Side-chain substitutions in a minibinder for a sigma-70 factor

The target came from an actinomycete DNA-directed RNA polymerase sigma-70 factor: MTAGVAGPATDAELAAGLAARPELFAVVHDRYFRDIFRYAAGRLDAQTAEDIAAETFLTAYDQRDRFDPARGGLRPWLFGIATNLIARHRRKEARHYAALARVVPERDAEGPENRVLTSVAAQRMRPRLVQAMALLTPGERDVVLLVALGRLGYQEVAEALGISAGTVGSRLSRARAKLHDVLDPEAFHG

The starting design was a minibinder of 64 residues: LKIPISLEDFYKIFKKLTPEEQAKVGDELLKIYTEELYKGNLDPESQEFLFRFLIIYALAFKPQ

This is the structural model for those sequences.
């Protein structure tokens, strides 16, 4: 029983109360909205990412009576919802990485003469990581970005995606292999 | 927030830190990225720097 506790609610307290106490969703939203937005913004354009973040919490609220804290944590549950919503935007996700692969610090139409003087060599190296992200399978991207942007541990990723911890490990291993050249420090110079 | 150092130069420094120092730096940069991204305070260059760093940190520097 958490009645009368003066400190902020823990995730365990929030998870236990969500089905019976819909007012707890304001706390859930305030705690996790920025993290969900950060994750979605790494995968989609900013407008779509804001919509995904809002829809994640609406979906979580609508499905609050089906959340089972014995099966998994609140945090991976929210990221699982966000990942499913992002998957509906698969064409937009592909376009997002294609657009990022063409970005230099400024687009070619905006002030190119000032930008050319400051960072030509660094600009030539940037698109390789983003291009390599586009070569991952959707499942590999899910795992990589849940770890990197979602800050989920591997068991939490397994919970969010409904897959085994072994599958999380194998997807990360394959993703590392595909990204190896752009993750190696010496690849920046040769 | 503006990052005054190239990612390449930062990485040379970062990889020489102890694992404990790397974890502290990684956690601090993630906090800054999250807060400044939500506020809309990251210029495109800094946002790209932090995105690339977070991928590298998650995949290349995690403990064995």
């Amino acid at each position: 029983m958490t009645a009368g506790v003066a400190g902020p609610a823990t995730d365990a307290e929030l998870a236990a109360g969500l089905a019976a106490r819909p007012e707890l969703f304001a706390v859930v939203h305030d705690r996790y909205f920025r993290d969900i937005f950060r994750y979605a913004a790494g995968r989609l354009d900013a407008q779509t990412a804001e919509d995904i973040a809002a829809e994640t919490f609406l979906t979580a609220y609508d499905q609050r009576d089906r959340f089972d804290p014995a099966r998994g944590g609140l945090r991976p549950w929210l990221f699982g919802i966000a990942t499913n919503l992002i998957a509906r935007h698969r064409r937009k996700e592909a376009r997002h990485y294609a657009a990022l692969a063409r970005v230099v610090p400024e687009r070619d139409a905006e002030g190119p003469e000032n930008r050319v003087l400051t960072s030509v060599a660094a600009q030539r190296m940037r698109p390789r990581l983003v291009q390599a992200m586009a070569l991952l399978t959707p499942g590999e991207r899910d795992v990589v970005l849940l770890v990197a942007l979602g800050r989920l541990g591997y068991q939490e990723v397994a919970e969010a995606l409904g897959i085994s911890a072994g599958t999380v490990g194998s997807r990360l291993s394959r993703a590392r292999a595909k990204l190896h050249d752009v993750l190696d420090p010496e690849a920046f110079h040769g | 927030l503006k990052i005054p150092i190239s990612l390449e130069d930062f990485y040379k420094i970062f990889k020489k830190l102890t694992p404990e120092e790397q974890a502290k730096v990684g956690d601090e940069l993630l906090k800054i990225y999250t807060e400044e991204l939500y506020k809309g305070n990251l210029d495109p260059e800094s946002q790209e720097f932090l995105f690339r760093f977070l991928i590298i940190y998650a995949l290349a520097f995690k403990p064995q």

The site was mostly helical. The binder's second helix lay against an aromatic and basic patch formed by target F33, R34, F37 and R38, and also reached target R151. Its third helix met a largely hydrophobic surface that included target L129, V144, L149 and L183, while its first helix touched the target's C-terminal end. Every structure and every change in binding here came from computation, not from experiment.

Step 1 was Y38->Q, in the binder's second helix: a worse binder, by prediction. The tyrosine had rested against target F33 and R34, where a ring could suit both an aromatic neighbour and the long stem of an arginine. With glutamine, the binder could not be placed reliably, so the missing ring was only a plausible explanation. The starting design remained the running best.

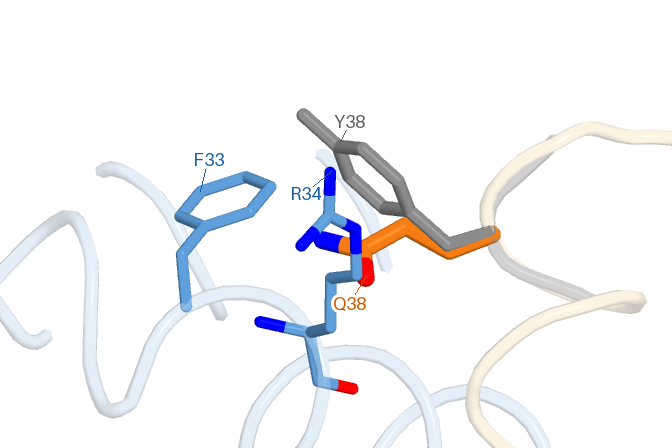
Binder Y38->Q is overlaid on the earlier pose, with the old side chain in gray, the new one in orange, and target F33 and R34 in blue. Each close-up shows one of several predicted models, with close polar atoms joined by dashes; the text goes by what most predictions agree on, which may be fewer bonds.

Step 2 tested D27->M, and the predicted verdict was a loss. This aspartate, also in the second helix, had formed a salt bridge with target R151. No dependable structure emerged for the variant, but an uncharged methionine could not have kept that pairing. The aspartate stayed.

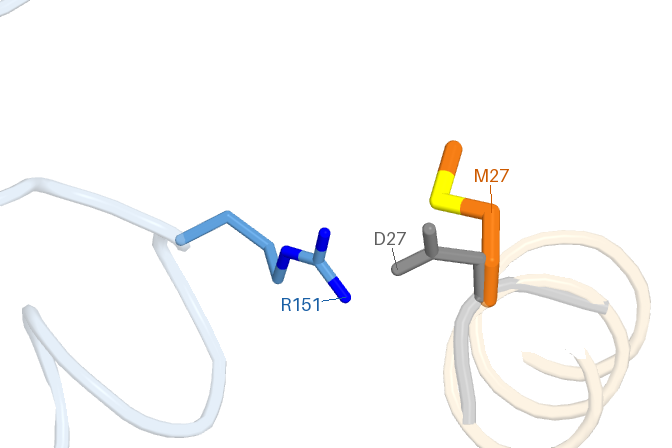
Binder D27->M is overlaid on the earlier pose beside target R151.

Step 3 brought Y38->D, and its computed consequence for complex formation was a loss. The tyrosine's packing on target F33 and R34 gave way to an uncertain binding mode. An acid near an arginine might have looked attractive, but a short, charged side chain apparently could not stand in for the broad face of a ring.

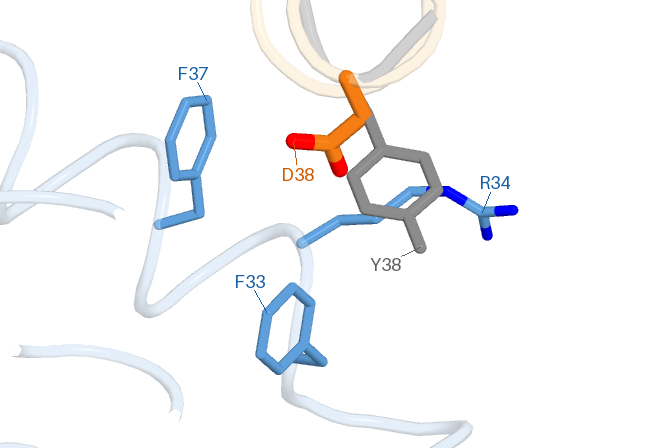
Binder Y38->D is set into the earlier pose with target F33, R34 and F37.

In step 4 the change was I55->F, which was predicted to be strongly destabilizing for binding. From the third helix, the isoleucine had leaned on target L129. Phenylalanine kept the hydrophobic character, yet the complex no longer had a clear arrangement. A larger, rigid ring may have been the wrong shape for the space, and the isoleucine was retained.

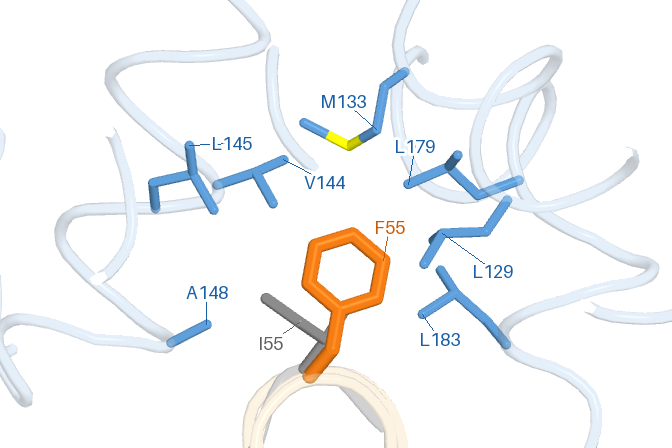
Binder I55->F appears among target L129, M133, V144, L145 and L183.

In step 5, the binder bearing L30->M was predicted to engage the target more tightly than the running best did. The leucine, in the second helix, had lain against target R38 and R151, and methionine kept both partners. Elsewhere, binder L59 picked up a contact with target L172. The unchanged local partners did not explain the gain, though an unbranched, flexible chain may have settled more easily between the arginines. This variant became the running best.

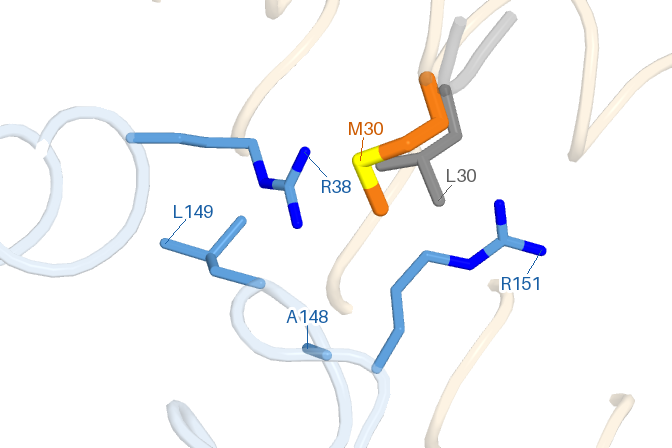
Binder L30->M is shown with target R38, A148, L149 and R151.

Step 6 was I55->W: a far worse binder in the prediction. In the running best, the isoleucine touched target L129 and L145, aliphatic side chains much like itself. The tryptophan variant yielded no trustworthy placement. As with phenylalanine, too much bulk was a reasonable inference.

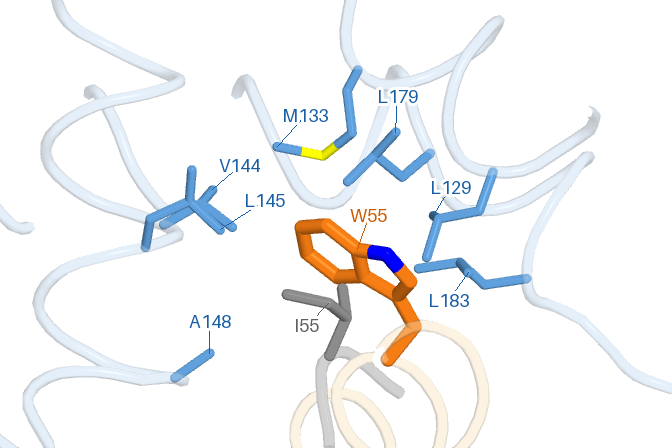
Binder I55->W is overlaid on the earlier pose among target L129, M133, L145 and L179.

Step 7 tested Y11->L, and the computed verdict was a large gain. The tyrosine, in the first helix, had sat against target P185, whereas leucine only grazed target D184. Over in the third helix, binder F51 gained packing against target M133. So faint a local contact hardly accounted for the size of the effect; perhaps the smaller residue let the binder's helices seat better as a group. The running best now carried L30->M/Y11->L.

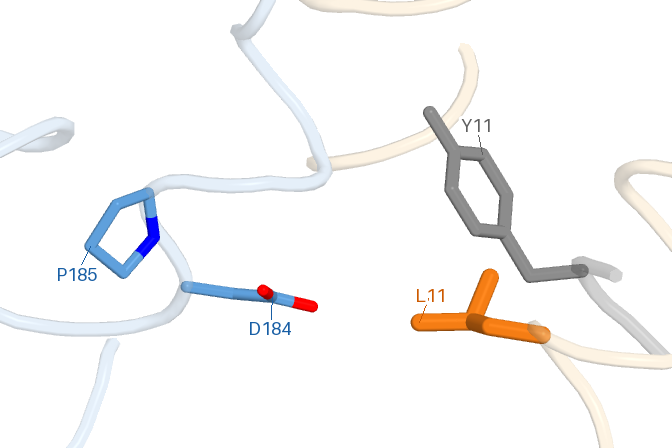
Binder Y11->L is shown beside target D184 and P185.

Step 8 brought S6->W, which made essentially no difference to predicted complex formation. The serine, in a binder loop, had no lasting partner on the target. Tryptophan reached target P105, T118 and R126, while binder E8 met target A122 and binder E45 hydrogen-bonded to the backbone of target E106. The added contacts brought no evident benefit, possibly because holding flexible segments in place had a cost of its own. The substitution was not carried forward.

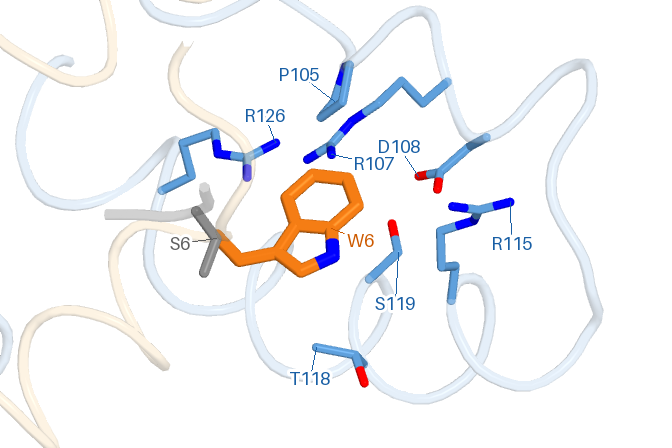
Binder S6->W is drawn with target residues including P105, R115, T118 and R126.

In step 9 the change was T34->Q, computed to be strongly destabilizing for binding. The threonine, in the second helix, had nestled against target R34 and R38 and made a hydrogen bond to the latter. Glutamine could also form hydrogen bonds, but its variant had no convincing bound structure. The position probably depended on a compact side chain with its polar group close to the backbone.

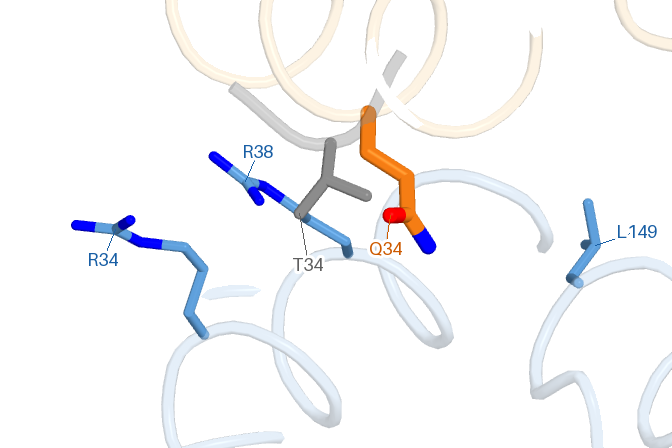
Binder T34->Q appears with target R34, R38 and L149.

In step 10, the binder bearing I55->Y was expected to engage the target far less tightly than the running best did. The isoleucine had contacted target L129 and L145, and where the tyrosine would sit could not be established. Burying a hydroxyl might have added a penalty, but phenylalanine and tryptophan had fared badly too, so aromatic bulk was the simpler common explanation.

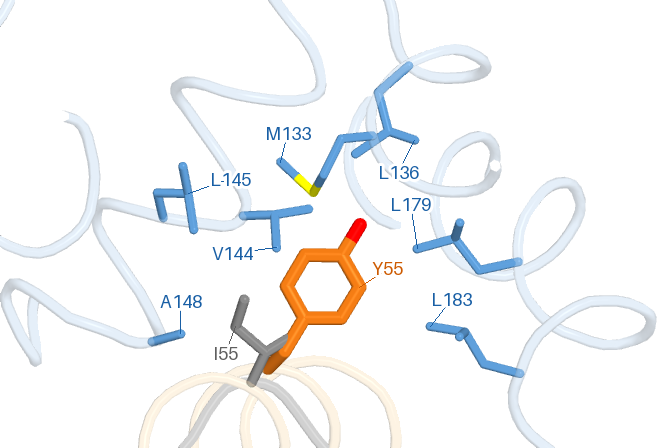
Binder I55->Y is shown among target M133, L136, V144, L145 and L179.

Step 11 was E35->N: no real change in predicted binding. The glutamate, in the second helix, had made no consistent contact, while asparagine formed a hydrogen bond to target R34. Binder K15 also gained a salt bridge with target E186. Binder E45 hydrogen-bonded to the backbone of target E106, but came close to that residue's negative charge as well. These effects may have cancelled or simply been small, and the running best kept its glutamate.

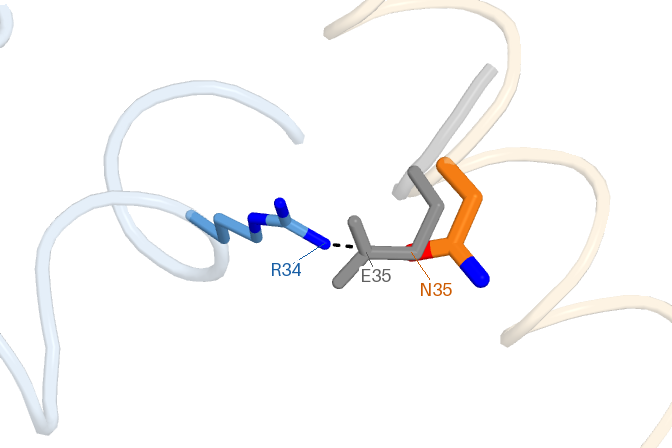
Binder E35->N is shown next to target R34.

Step 12 tested L59->G, and the predicted verdict was a heavy loss. Near the end of the third helix, the leucine had pressed against target V144 and R176, with a backbone hydrogen bond to that arginine. The glycine variant could not be positioned with any certainty. Glycine both removed the hydrophobic side chain and would tend to loosen a helix, and either effect could have contributed.

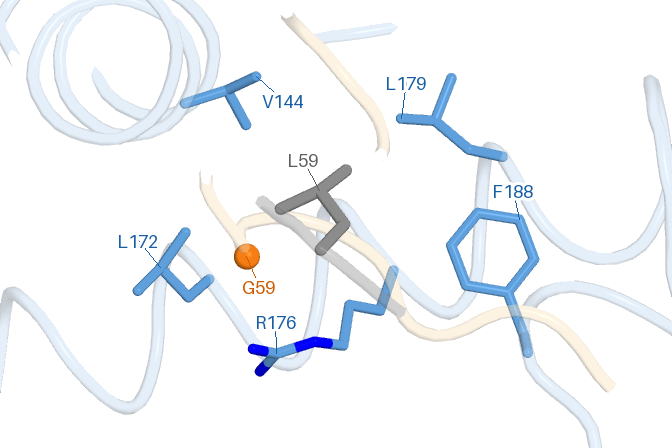
Binder L59->G is set into the earlier pose with target V144, L172, R176, L179 and F188.

Step 13 brought Y38->S, and the modelled consequence for complex formation was a large loss. In the running best, the tyrosine covered target F33, R34 and F37. Serine offered only a hydrogen bond to target R34. The third helix changed too: binder F51 lost target V130 and M133, and binder I55 lost target L129, although binder L59 gained target L179. Together with glutamine and aspartate, serine suggested that polar groups were a poor exchange for the ring's packing.

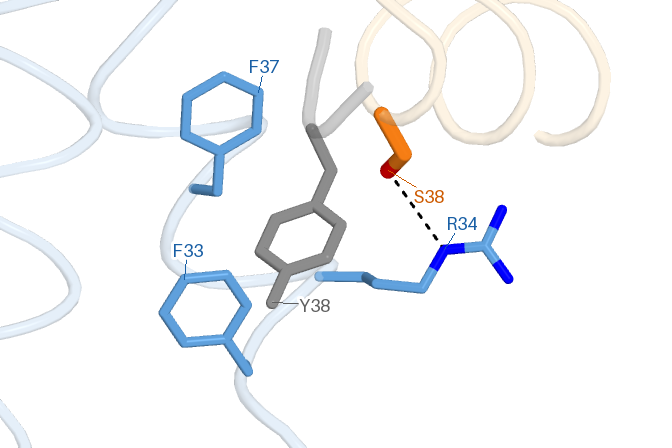
Binder Y38->S appears with target F33, R34 and F37.

In step 14 the change was T34->K, predicted to destabilize binding severely. The threonine's contacts with target R34 and R38 disappeared, and the binder adopted a different pose, with the lysine against target L183 and P185. A long, positive side chain would probably have been unwelcome beside the arginines. Since neutral glutamine had also done badly, charge was unlikely to be the whole explanation.

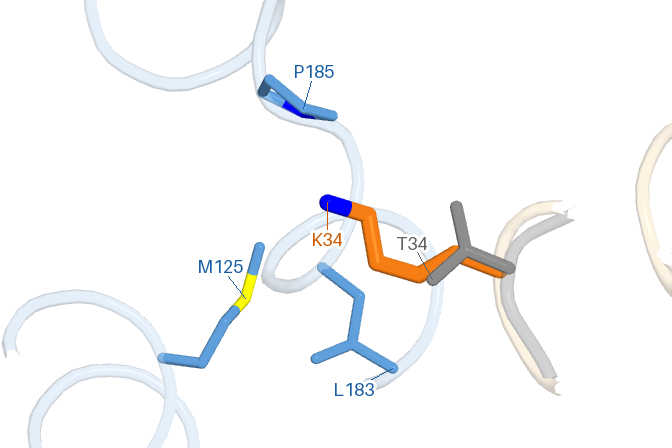
Binder T34->K is drawn near target M125, L183 and P185, with the earlier binder overlaid on the variant's pose.

In step 15, the binder bearing M30->D was predicted to engage the target about as tightly as the running best did. Where methionine had packed against target R38 and R151, aspartate formed salt bridges with both, made a backbone hydrogen bond to the first and still packed against the second. Binder Q47 gained a hydrogen bond to the backbone of target A41, and binder K62 no longer lay near the like charge of target R151. However, binder D27 lost its salt bridge to that arginine, and binder T34 lost its packing on target R34. The new acid seemed to trade one set of interactions for another, and methionine was kept.

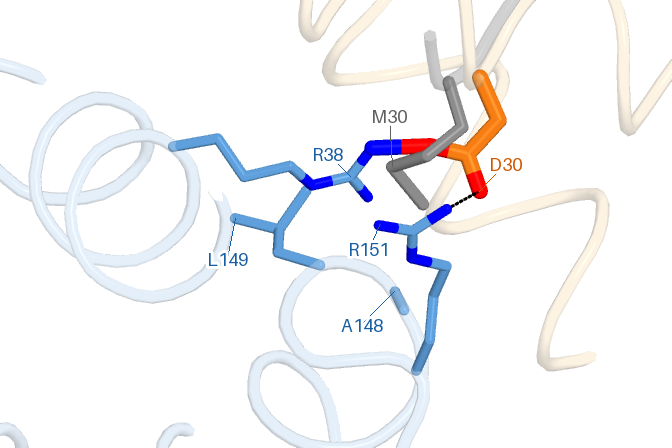
Binder M30->D is shown with target R38, A148, L149 and R151.

Step 16 was D27->L: a far worse binder, as computed. The salt bridge to target R151 was gone, and the binder lay differently on the target, with the leucine against target T118 and A122. Both hydrophobic replacements for this aspartate had lost ground, which suggested that the charge pair helped to set the binder's orientation.

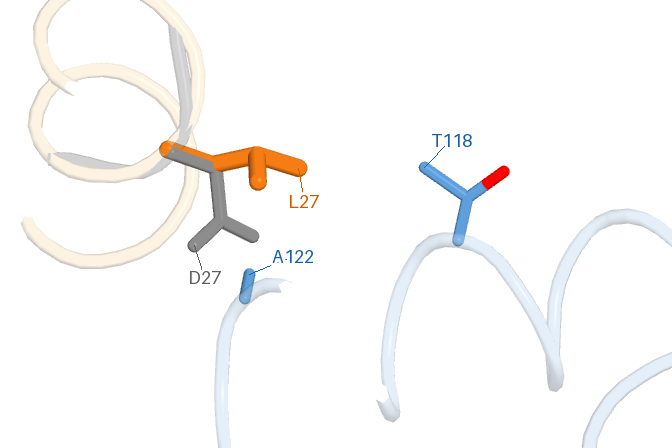
Binder D27->L is drawn near target T118 and A122, with the earlier binder overlaid on the variant's pose.

Step 17 tested A60->F, and the predicted verdict was a gain. The alanine, at the end of the third helix, had no persistent contact, whereas phenylalanine reached target R176, L179, H180 and F188. Binder K15 added a hydrogen bond to the backbone of target E186. Binder F51 exchanged target V130 and M133 for target L129, which binder I55 let go. The ring probably filled a vacant patch whose aliphatic and aromatic groups suited it, and the substitution was kept.

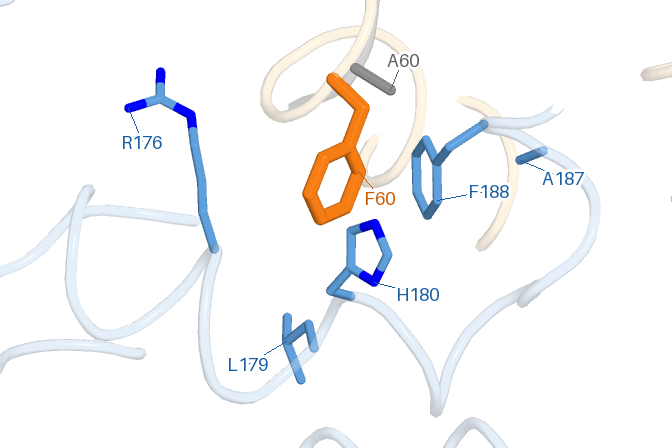
Binder A60->F appears among target R176, L179, H180, A187 and F188.

The best design overall carried Y11->L/L30->M/A60->F: LKIPISLEDFLKIFKKLTPEEQAKVGDELMKIYTEELYKGNLDPESQEFLFRFLIIYALFFKPQ

It ranked far above the starting design in predicted binding, and its interface was modelled with confidence.

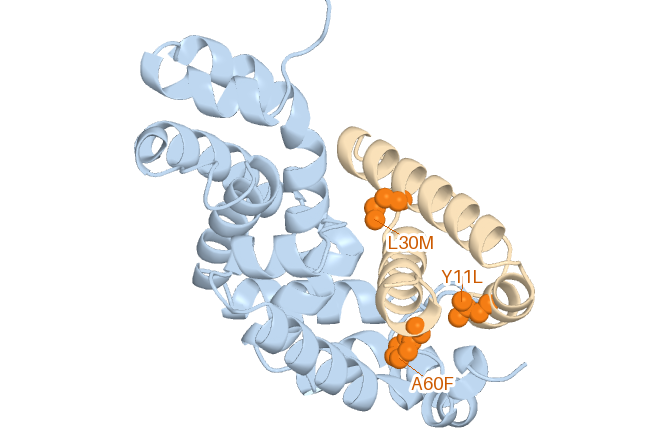
The whole final complex shows the target in pale blue and the binder in pale orange, with binder L11, M30 and F60 as orange spheres.

Along the target's basic patch, the predictions favored a closely matched second helix. That meant an acid at binder position 27 for target R151, a compact threonine at 34 to hydrogen-bond with target R38, and a tyrosine at 38 against target F33 and R34. At binder position 30, between the arginines, methionine outranked leucine and aspartate did about as well as methionine. In the first helix, leucine was much preferred to tyrosine at 11, for reasons the contacts left unclear.

On the hydrophobic surface, the predictions favored side chains sized to their places: isoleucine at binder position 55 against target L145, leucine at 59 against target V144, and phenylalanine at 60 against target L179, H180 and F188. Binder F51 also packed broadly there, though it was never varied. Extra contacts from binder positions 6 and 35 brought no predicted advantage. The choices to avoid, by these predictions, were hydrophobic residues at binder position 27, long side chains at 34, smaller polar ones at 38, aromatic rings at 55 and glycine at 59.